Editing a minibinder against the carrier domain of novobiocin biosynthesis protein H

The binder covers a mostly helical surface on the carrier domain of novobiocin biosynthesis protein H from Streptomyces niveus, where nonpolar side chains lie among polar and charged ones. It is 73 residues long and meets this surface with its second and third helices. Every structure and outcome here comes from computation, with nothing measured in a lab.

The target sequence is: GPRTPAEKVLCDIFRDLFDLVEIDVRSNFFEMGGNSILAVDLIQRAQEAGLTLMPRTVIDHPTIEQLAAIATLEE

The starting binder is: MEEILREFRERLEEIAGKNDDLIFLGDMVYGEVEDLFKELERRGELSPKVGREIANEVIRKMEKLRDIINAAR

Co-folded model of the target and the binder:
């Protein structure tokens, strides 16, 4: 399960976007059915929760574990 | 529908400006909308009204994302 505040936030977003009850922090966003339009939603929701993700970061590092390690918390 | 897609591409490019990340994402988004239009056309569900509504919704998402990214600097 998620181990950090960033991982918890991203897990909640992934669950909502994919309409899932449970999610593995190591699952690949695009392998789960994600696409670039959904990635726009991901980045927007992450920013609203205080996590800054750049578009290239999502493409290059598509798991919750990777994104949480890279994400910049603001405020 | 070709005209709607052309205008959509131009608006995506305008939103991205010179931001490499937004240019990259915009190109991917364009391709996915183009594919969606082809699928909707195959199902008999694509009209100019539907196509423009889809394009406008995606544009609104990209504009909001740009504003968020710019504000986070």
């Amino acid at each position: 399960g998620p181990r950090t505040p960033a991982e918890k936030v991203l897990c909640d977003i992934f669950r909502d976007l994919f309409d899932l009850v449970e999610i593995d922090v190591r699952s690949n966003f695009f392998e789960m059915g994600g696409n670039s339009i959904l990635a726009v939603d991901l980045i927007q929701r992450a920013q609203e929760a205080g996590l800054t993700l750049m578009p290239r970061t999502v493409i290059d590092h598509p798991t919750i574990e990777q994104l949480a390690a890279i994400a910049t918390l603001e405020e | 529908m070709e005209e709607i897609l052309r205008e959509f591409r131009e608006r995506l490019e305008e939103i991205a400006g010179k931001n490499d990340d937004l240019i990259f994402l915009g190109d991917m988004v364009y391709g996915e909308v183009e594919d969606l239009f082809k699928e909707l056309e195959r199902r008999g569900e694509l009209s100019p009204k539907v196509g423009r509504e889809i394009a406008n919704e995606v544009i609104r998402k990209m504009e909001k994302l740009r504003d968020i990214i710019n504000a986070a600097r």

Each round makes one edit to the best design so far.

Problem 1. The edit is D21T, in the binder's second helix. D21 rests against target P55 and forms a salt bridge with target R56. Does the edit leave predicted affinity intact?

Solution. No, predicted affinity drops. The variant cannot be placed reliably on the target, so its contacts are unknown. Threonine, short and uncharged, probably cannot replace the link to R56. The starting design stays.

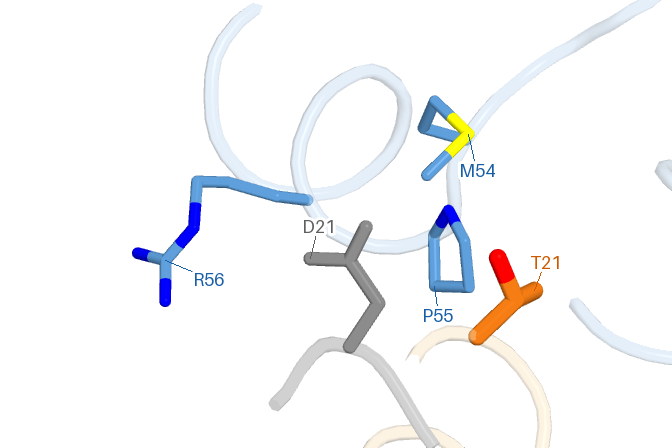
D21T beside target M54, P55 and R56, with the old side chain in gray, the new one in orange and target residues in blue. These views use one predicted model apiece and draw its polar contacts as dashes; the text counts only contacts that most of the models share.

Problem 2. D21E lengthens the same aspartate, which touches target P55 and pairs with R56, by one carbon. Does it strengthen or weaken the modelled complex?

Solution. It strengthens the modelled complex and is carried forward. E21 keeps the salt bridge, touches target M54, P55 and R56, and hydrogen bonds to the R56 backbone. Binder F24 gains contact with target P55, while binder E32 loses its hold on target S36. The extra reach to the backbone is a likely source of the gain.

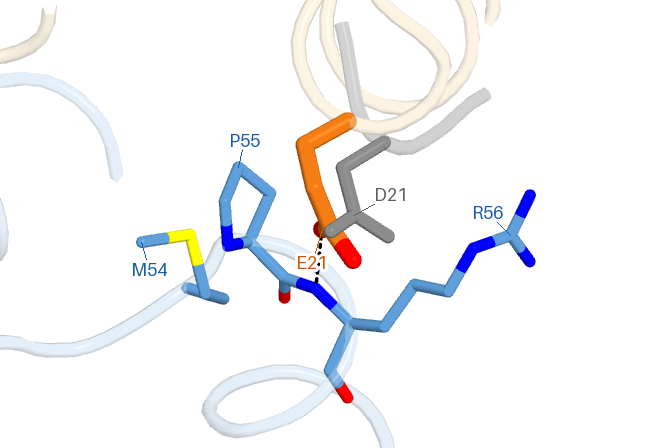
D21E with target M54, P55 and R56.

Problem 3. K64E reverses a charge in the binder's third helix, where K64 lies against target Q44. Does predicted binding survive intact?

Solution. Yes, it is predicted to stay about the same. E64 hydrogen bonds to Q44, and binder E21 loses some contact with target R56. A neutral glutamine can partner either charge, which may explain the tolerance. K64 stays.

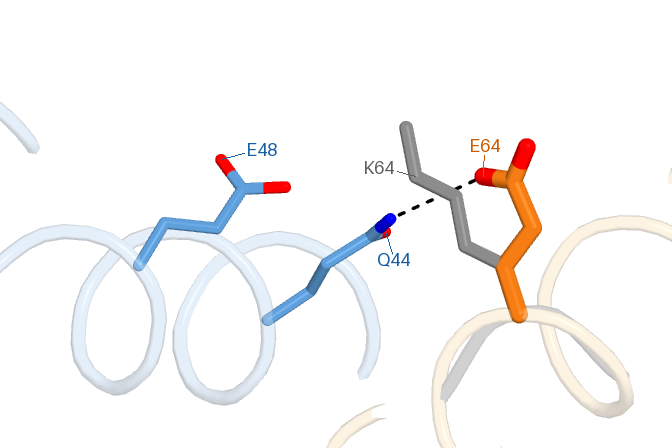
K64E with target Q44 and E48.

Problem 4. E21Q removes the charge from a residue that touches target M54, P55 and R56, holding R56 by both a salt bridge and a hydrogen bond to its backbone. Does it undermine the best design so far?

Solution. No, predicted binding keeps pace. Q21 loses the salt bridge but still touches P55 and bonds to the R56 backbone. This suggests that length and hydrogen bonding matter more here than charge. E21 is retained.

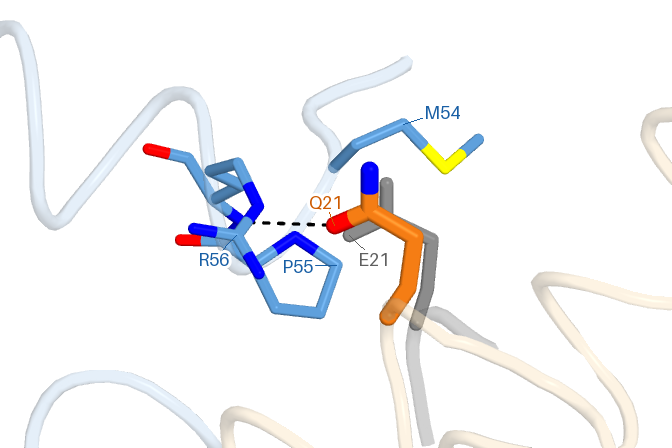
E21Q with target M54, P55 and R56.

Problem 5. E21V puts a small, branched, nonpolar side chain in place of the glutamate that meets target M54, P55 and R56. Should we expect it to boost binding?

Solution. No, expect a steep decline. No dependable bound structure emerges. Valine's side chain cannot hydrogen bond, so losing the tie to the R56 backbone is a plausible cause. E21 stays.

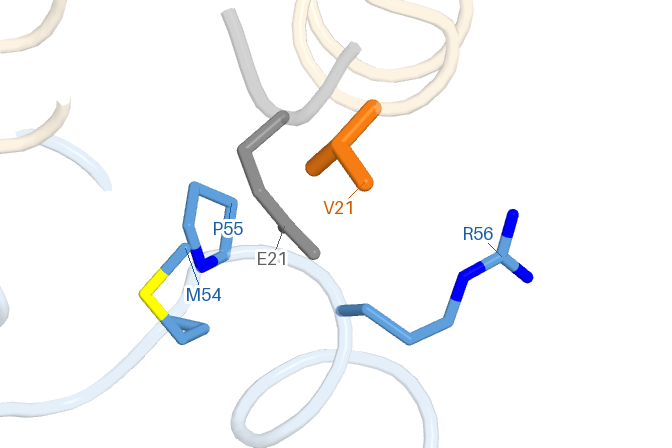
E21V with target M54, P55 and R56.

Problem 6. L65Y brings an aromatic ring into the binder's third helix, where L65 nestles against target V40, I43 and Q44. Does the variant lose predicted affinity?

Solution. Yes, predicted affinity falls. Y65 touches only I43. Binder M28 loses its contacts with target S36 and I59, although binder K61 picks up target I37. Tyrosine may be too bulky for this spot, shifting the neighboring helix as well. L65 stays.

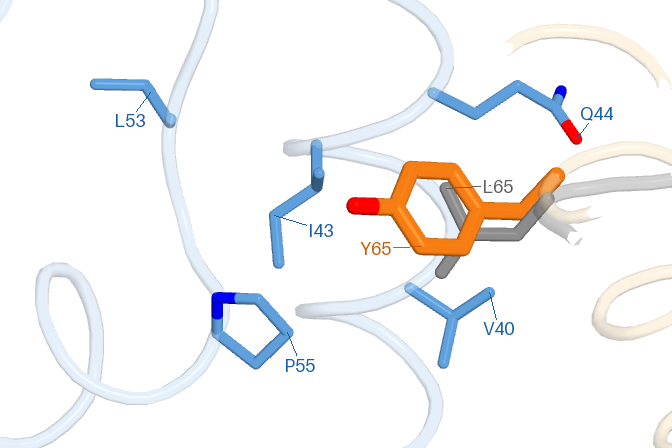
L65Y with target V40, I43, Q44, L53 and P55.

Problem 7. L25F enlarges a residue of the binder's second helix that touches target V40 and P55. Does it leave predicted affinity intact?

Solution. Yes, computed affinity is about the same. F25 keeps both partners and adds target S36, A39 and I59, and binder E32 regains its bonds to S36. However, binder E21 loses its salt bridge and its contact with target M54, and binder F24 leaves P55. The gains and losses may cancel, and the edit is not kept.

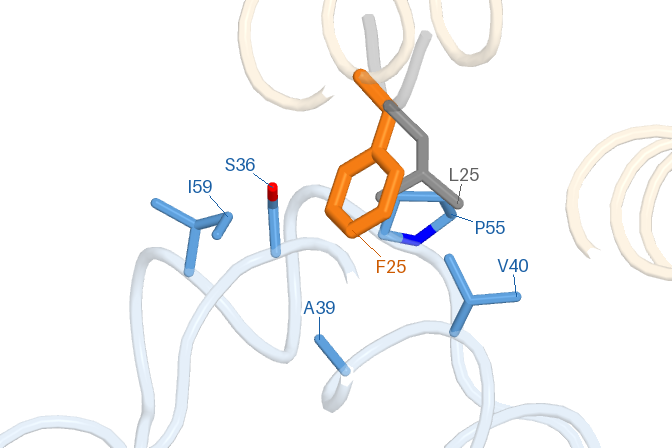
L25F with target S36, A39, V40, P55 and I59.

Problem 8. A72E sits near the end of the binder's third helix, where A72 only grazes target Q47. Does it strengthen or weaken the modelled complex?

Solution. It is predicted to do neither. E72 lies against Q47 and hydrogen bonds to it, but at the rim of the interface such a bond probably offers little over one to water. A72 stays.

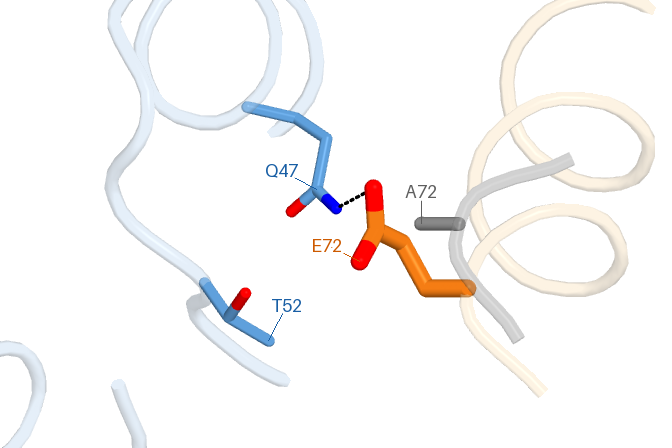
A72E with target Q47 and T52.

Problem 9. L25W places the largest side chain where the binder's leucine meets target V40 and P55. Does predicted binding survive intact?

Solution. Yes, predicted binding holds roughly level. W25 touches target S36, A39, V40, P55 and I59 and hydrogen bonds to the S36 backbone. Binder E32 also bonds to S36, but binder E21 loses its salt bridge and its close fit against target M54 and R56. As with phenylalanine, the ring seems to trade one set of contacts for another. The edit is set aside.

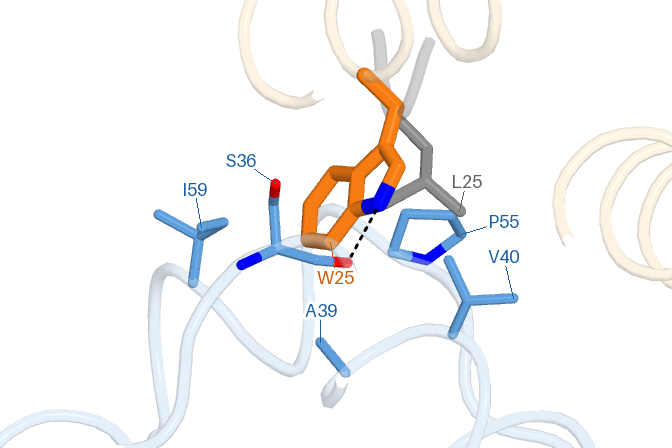
L25W with target S36, A39, V40, P55 and I59.

Problem 10. L25I swaps that leucine, still against target V40 and P55, for an isomer that branches nearer the backbone. Does it undermine what the best design so far does well?

Solution. No, it builds on it: predicted binding improves, and L25I is carried forward. I25 touches target S36 and P55, and binder I69 settles against target M54 and P55. Binder E21 loses its salt bridge, and binder M62 loses contact with target V40. Isoleucine's shape may seat both helices better around P55.

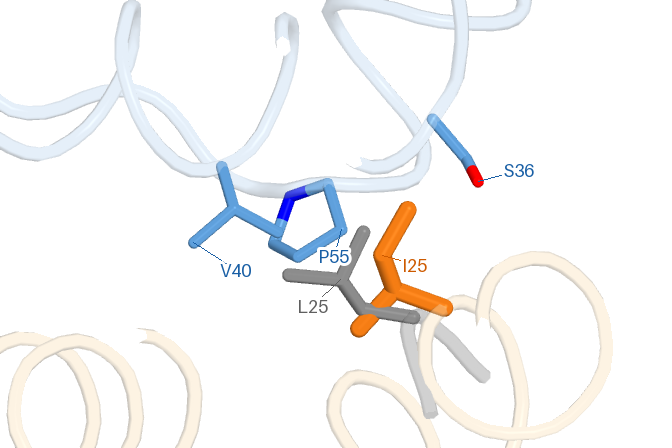
L25I with target S36, V40 and P55.

Problem 11. E32L replaces a charge with a nonpolar group in the binder's second helix, where E32 touches target N35 and I37. Should we expect a boost in binding?

Solution. No, expect about no change. L32 touches the same residues, while binder V29 loses a backbone hydrogen bond to target S36. The contact at position 32 apparently needs no charge. E32 stays.

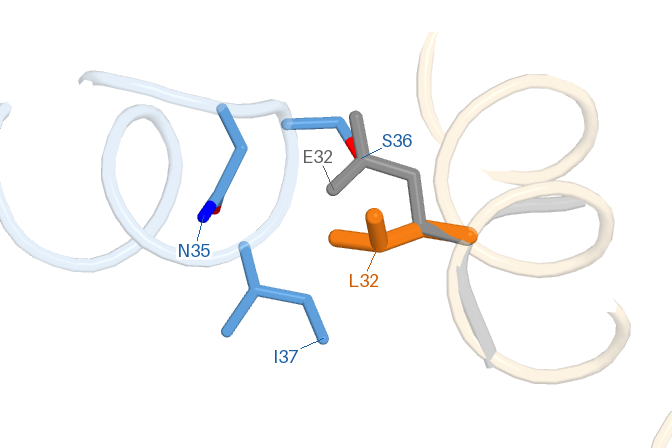
E32L with target N35, S36 and I37.

Problem 12. R73Q changes the binder's terminal residue, which lies past the third helix and has no lasting contact with the target. Does the variant lose predicted affinity?

Solution. No, it gains predicted affinity, and the edit is carried forward. Q73 merely brushes target M54, so the contacts do not explain the improvement.

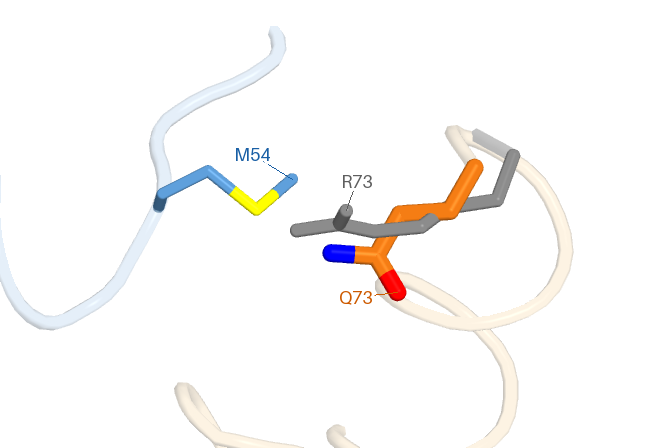
R73Q with target M54.

Problem 13. I69M puts a longer, unbranched side chain in the binder's third helix, where I69 leans on target M54 and P55. Does it leave predicted affinity intact?

Solution. No, predicted affinity drops. M69 keeps P55 but loses M54, even as binder E21 recovers its salt bridge with target R56. Flexible methionine probably fits this patch less snugly than isoleucine. I69 stays.

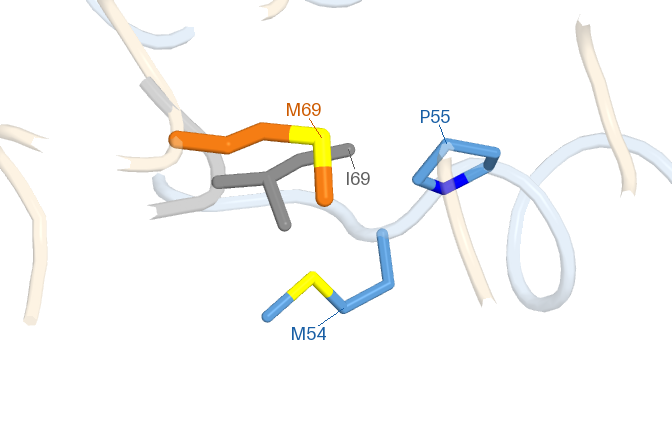
I69M with target M54 and P55.

Problem 14. E32Q turns the binder glutamate beside target N35 and I37 into a neutral amide. Does it strengthen or weaken the modelled complex?

Solution. It does neither in the prediction. Q32 keeps both contacts and hydrogen bonds to target N35 and S36 and to the backbone of S36 and I37. Meanwhile binder I25 slips off S36, binder V29 loses its backbone bond to S36, and binder K64 leaves target Q44. These losses may offset the new bonds. E32 is retained.

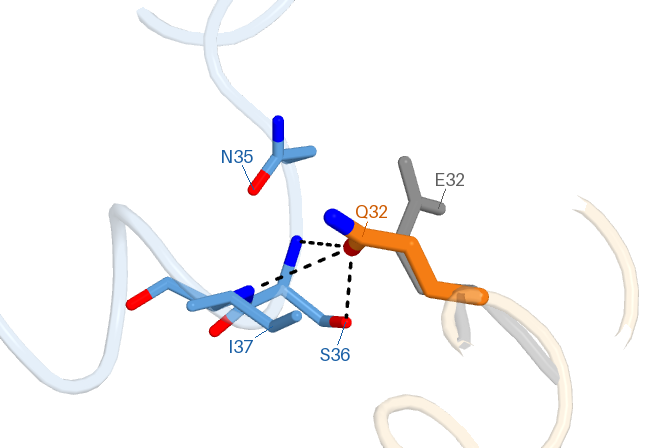
E32Q with target N35, S36 and I37.

Problem 15. E21Y sets an aromatic ring where the binder's glutamate touches target M54 and P55 and bonds to the R56 backbone. Does predicted binding survive intact?

Solution. No, it is predicted to weaken sharply, and the binder's position on the target becomes uncertain. Tyrosine can hydrogen bond, but its large, rigid ring probably cannot put the hydroxyl where glutamate or glutamine puts an oxygen. E21 stays.

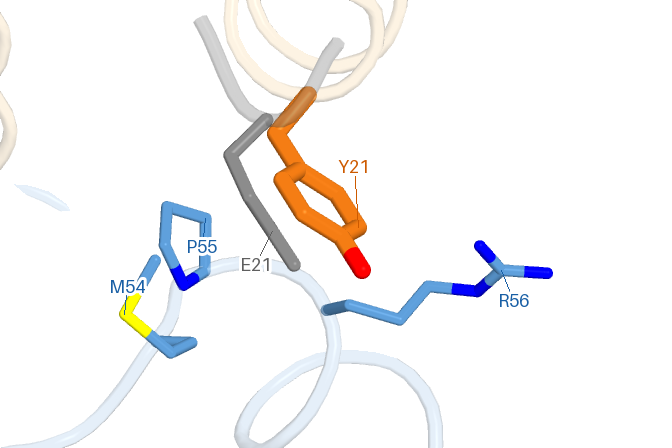
E21Y with target M54, P55 and R56.

Problem 16. K64R keeps the positive charge but broadens the tip of the binder residue lying against target Q44. Does it undermine the best design so far?

Solution. No, computed binding keeps pace, although R64 makes only glancing contact with Q44. Together with K64E, this suggests that little depends on the exact side chain here. K64 stays.

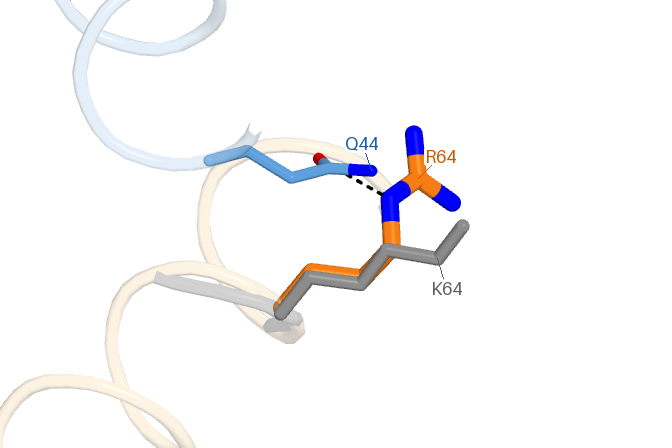
K64R with target Q44.

The best design overall is D21E+L25I+R73Q, which is predicted to bind far better than the start. Its sequence is: MEEILREFRERLEEIAGKNDELIFIGDMVYGEVEDLFKELERRGELSPKVGREIANEVIRKMEKLRDIINAAQ

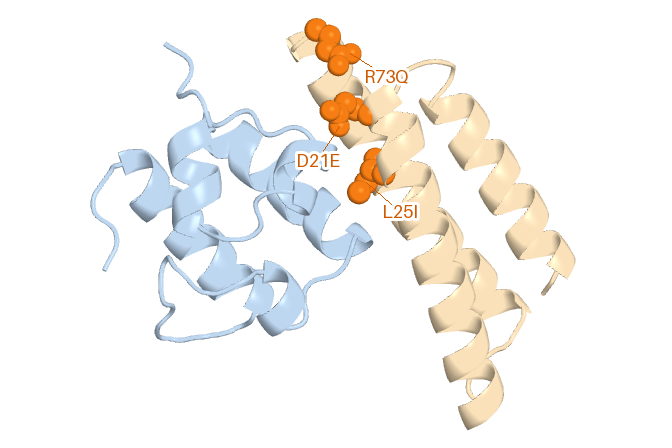
The whole final complex, with the target in pale blue, the binder in pale orange and the side chains that differ from the start as orange spheres.

The predictions favor a binder that closes around target M54, P55 and R56. At binder position 21 they favor glutamate or glutamine, apparently because both reach the R56 backbone with a hydrogen bond, while the salt bridge looks dispensable. Aspartate does less well than glutamate and threonine worse than aspartate, and valine and tyrosine cause large predicted losses. Isoleucine is favored at binder positions 25 and 69, both against target P55. Aromatic rings at 25 do no better than leucine, and methionine at 69 is best avoided.

Elsewhere, the predictions favor leucine over tyrosine at binder position 65, against target V40 and I43. Binder F24, M28, V29 and I68 supply further nonpolar contact, and binder K61 pairs with target D41, though none of these is varied. Binder positions 32, 64 and 72 tolerate the substitutions tried, and extra hydrogen bonds there bring no predicted gain. Glutamine is favored over arginine at position 73, for no evident structural reason. Above all, the predictions favor compact, branched nonpolar side chains in the middle of the interface, with a long, slender polar one reaching the target's backbone beside them.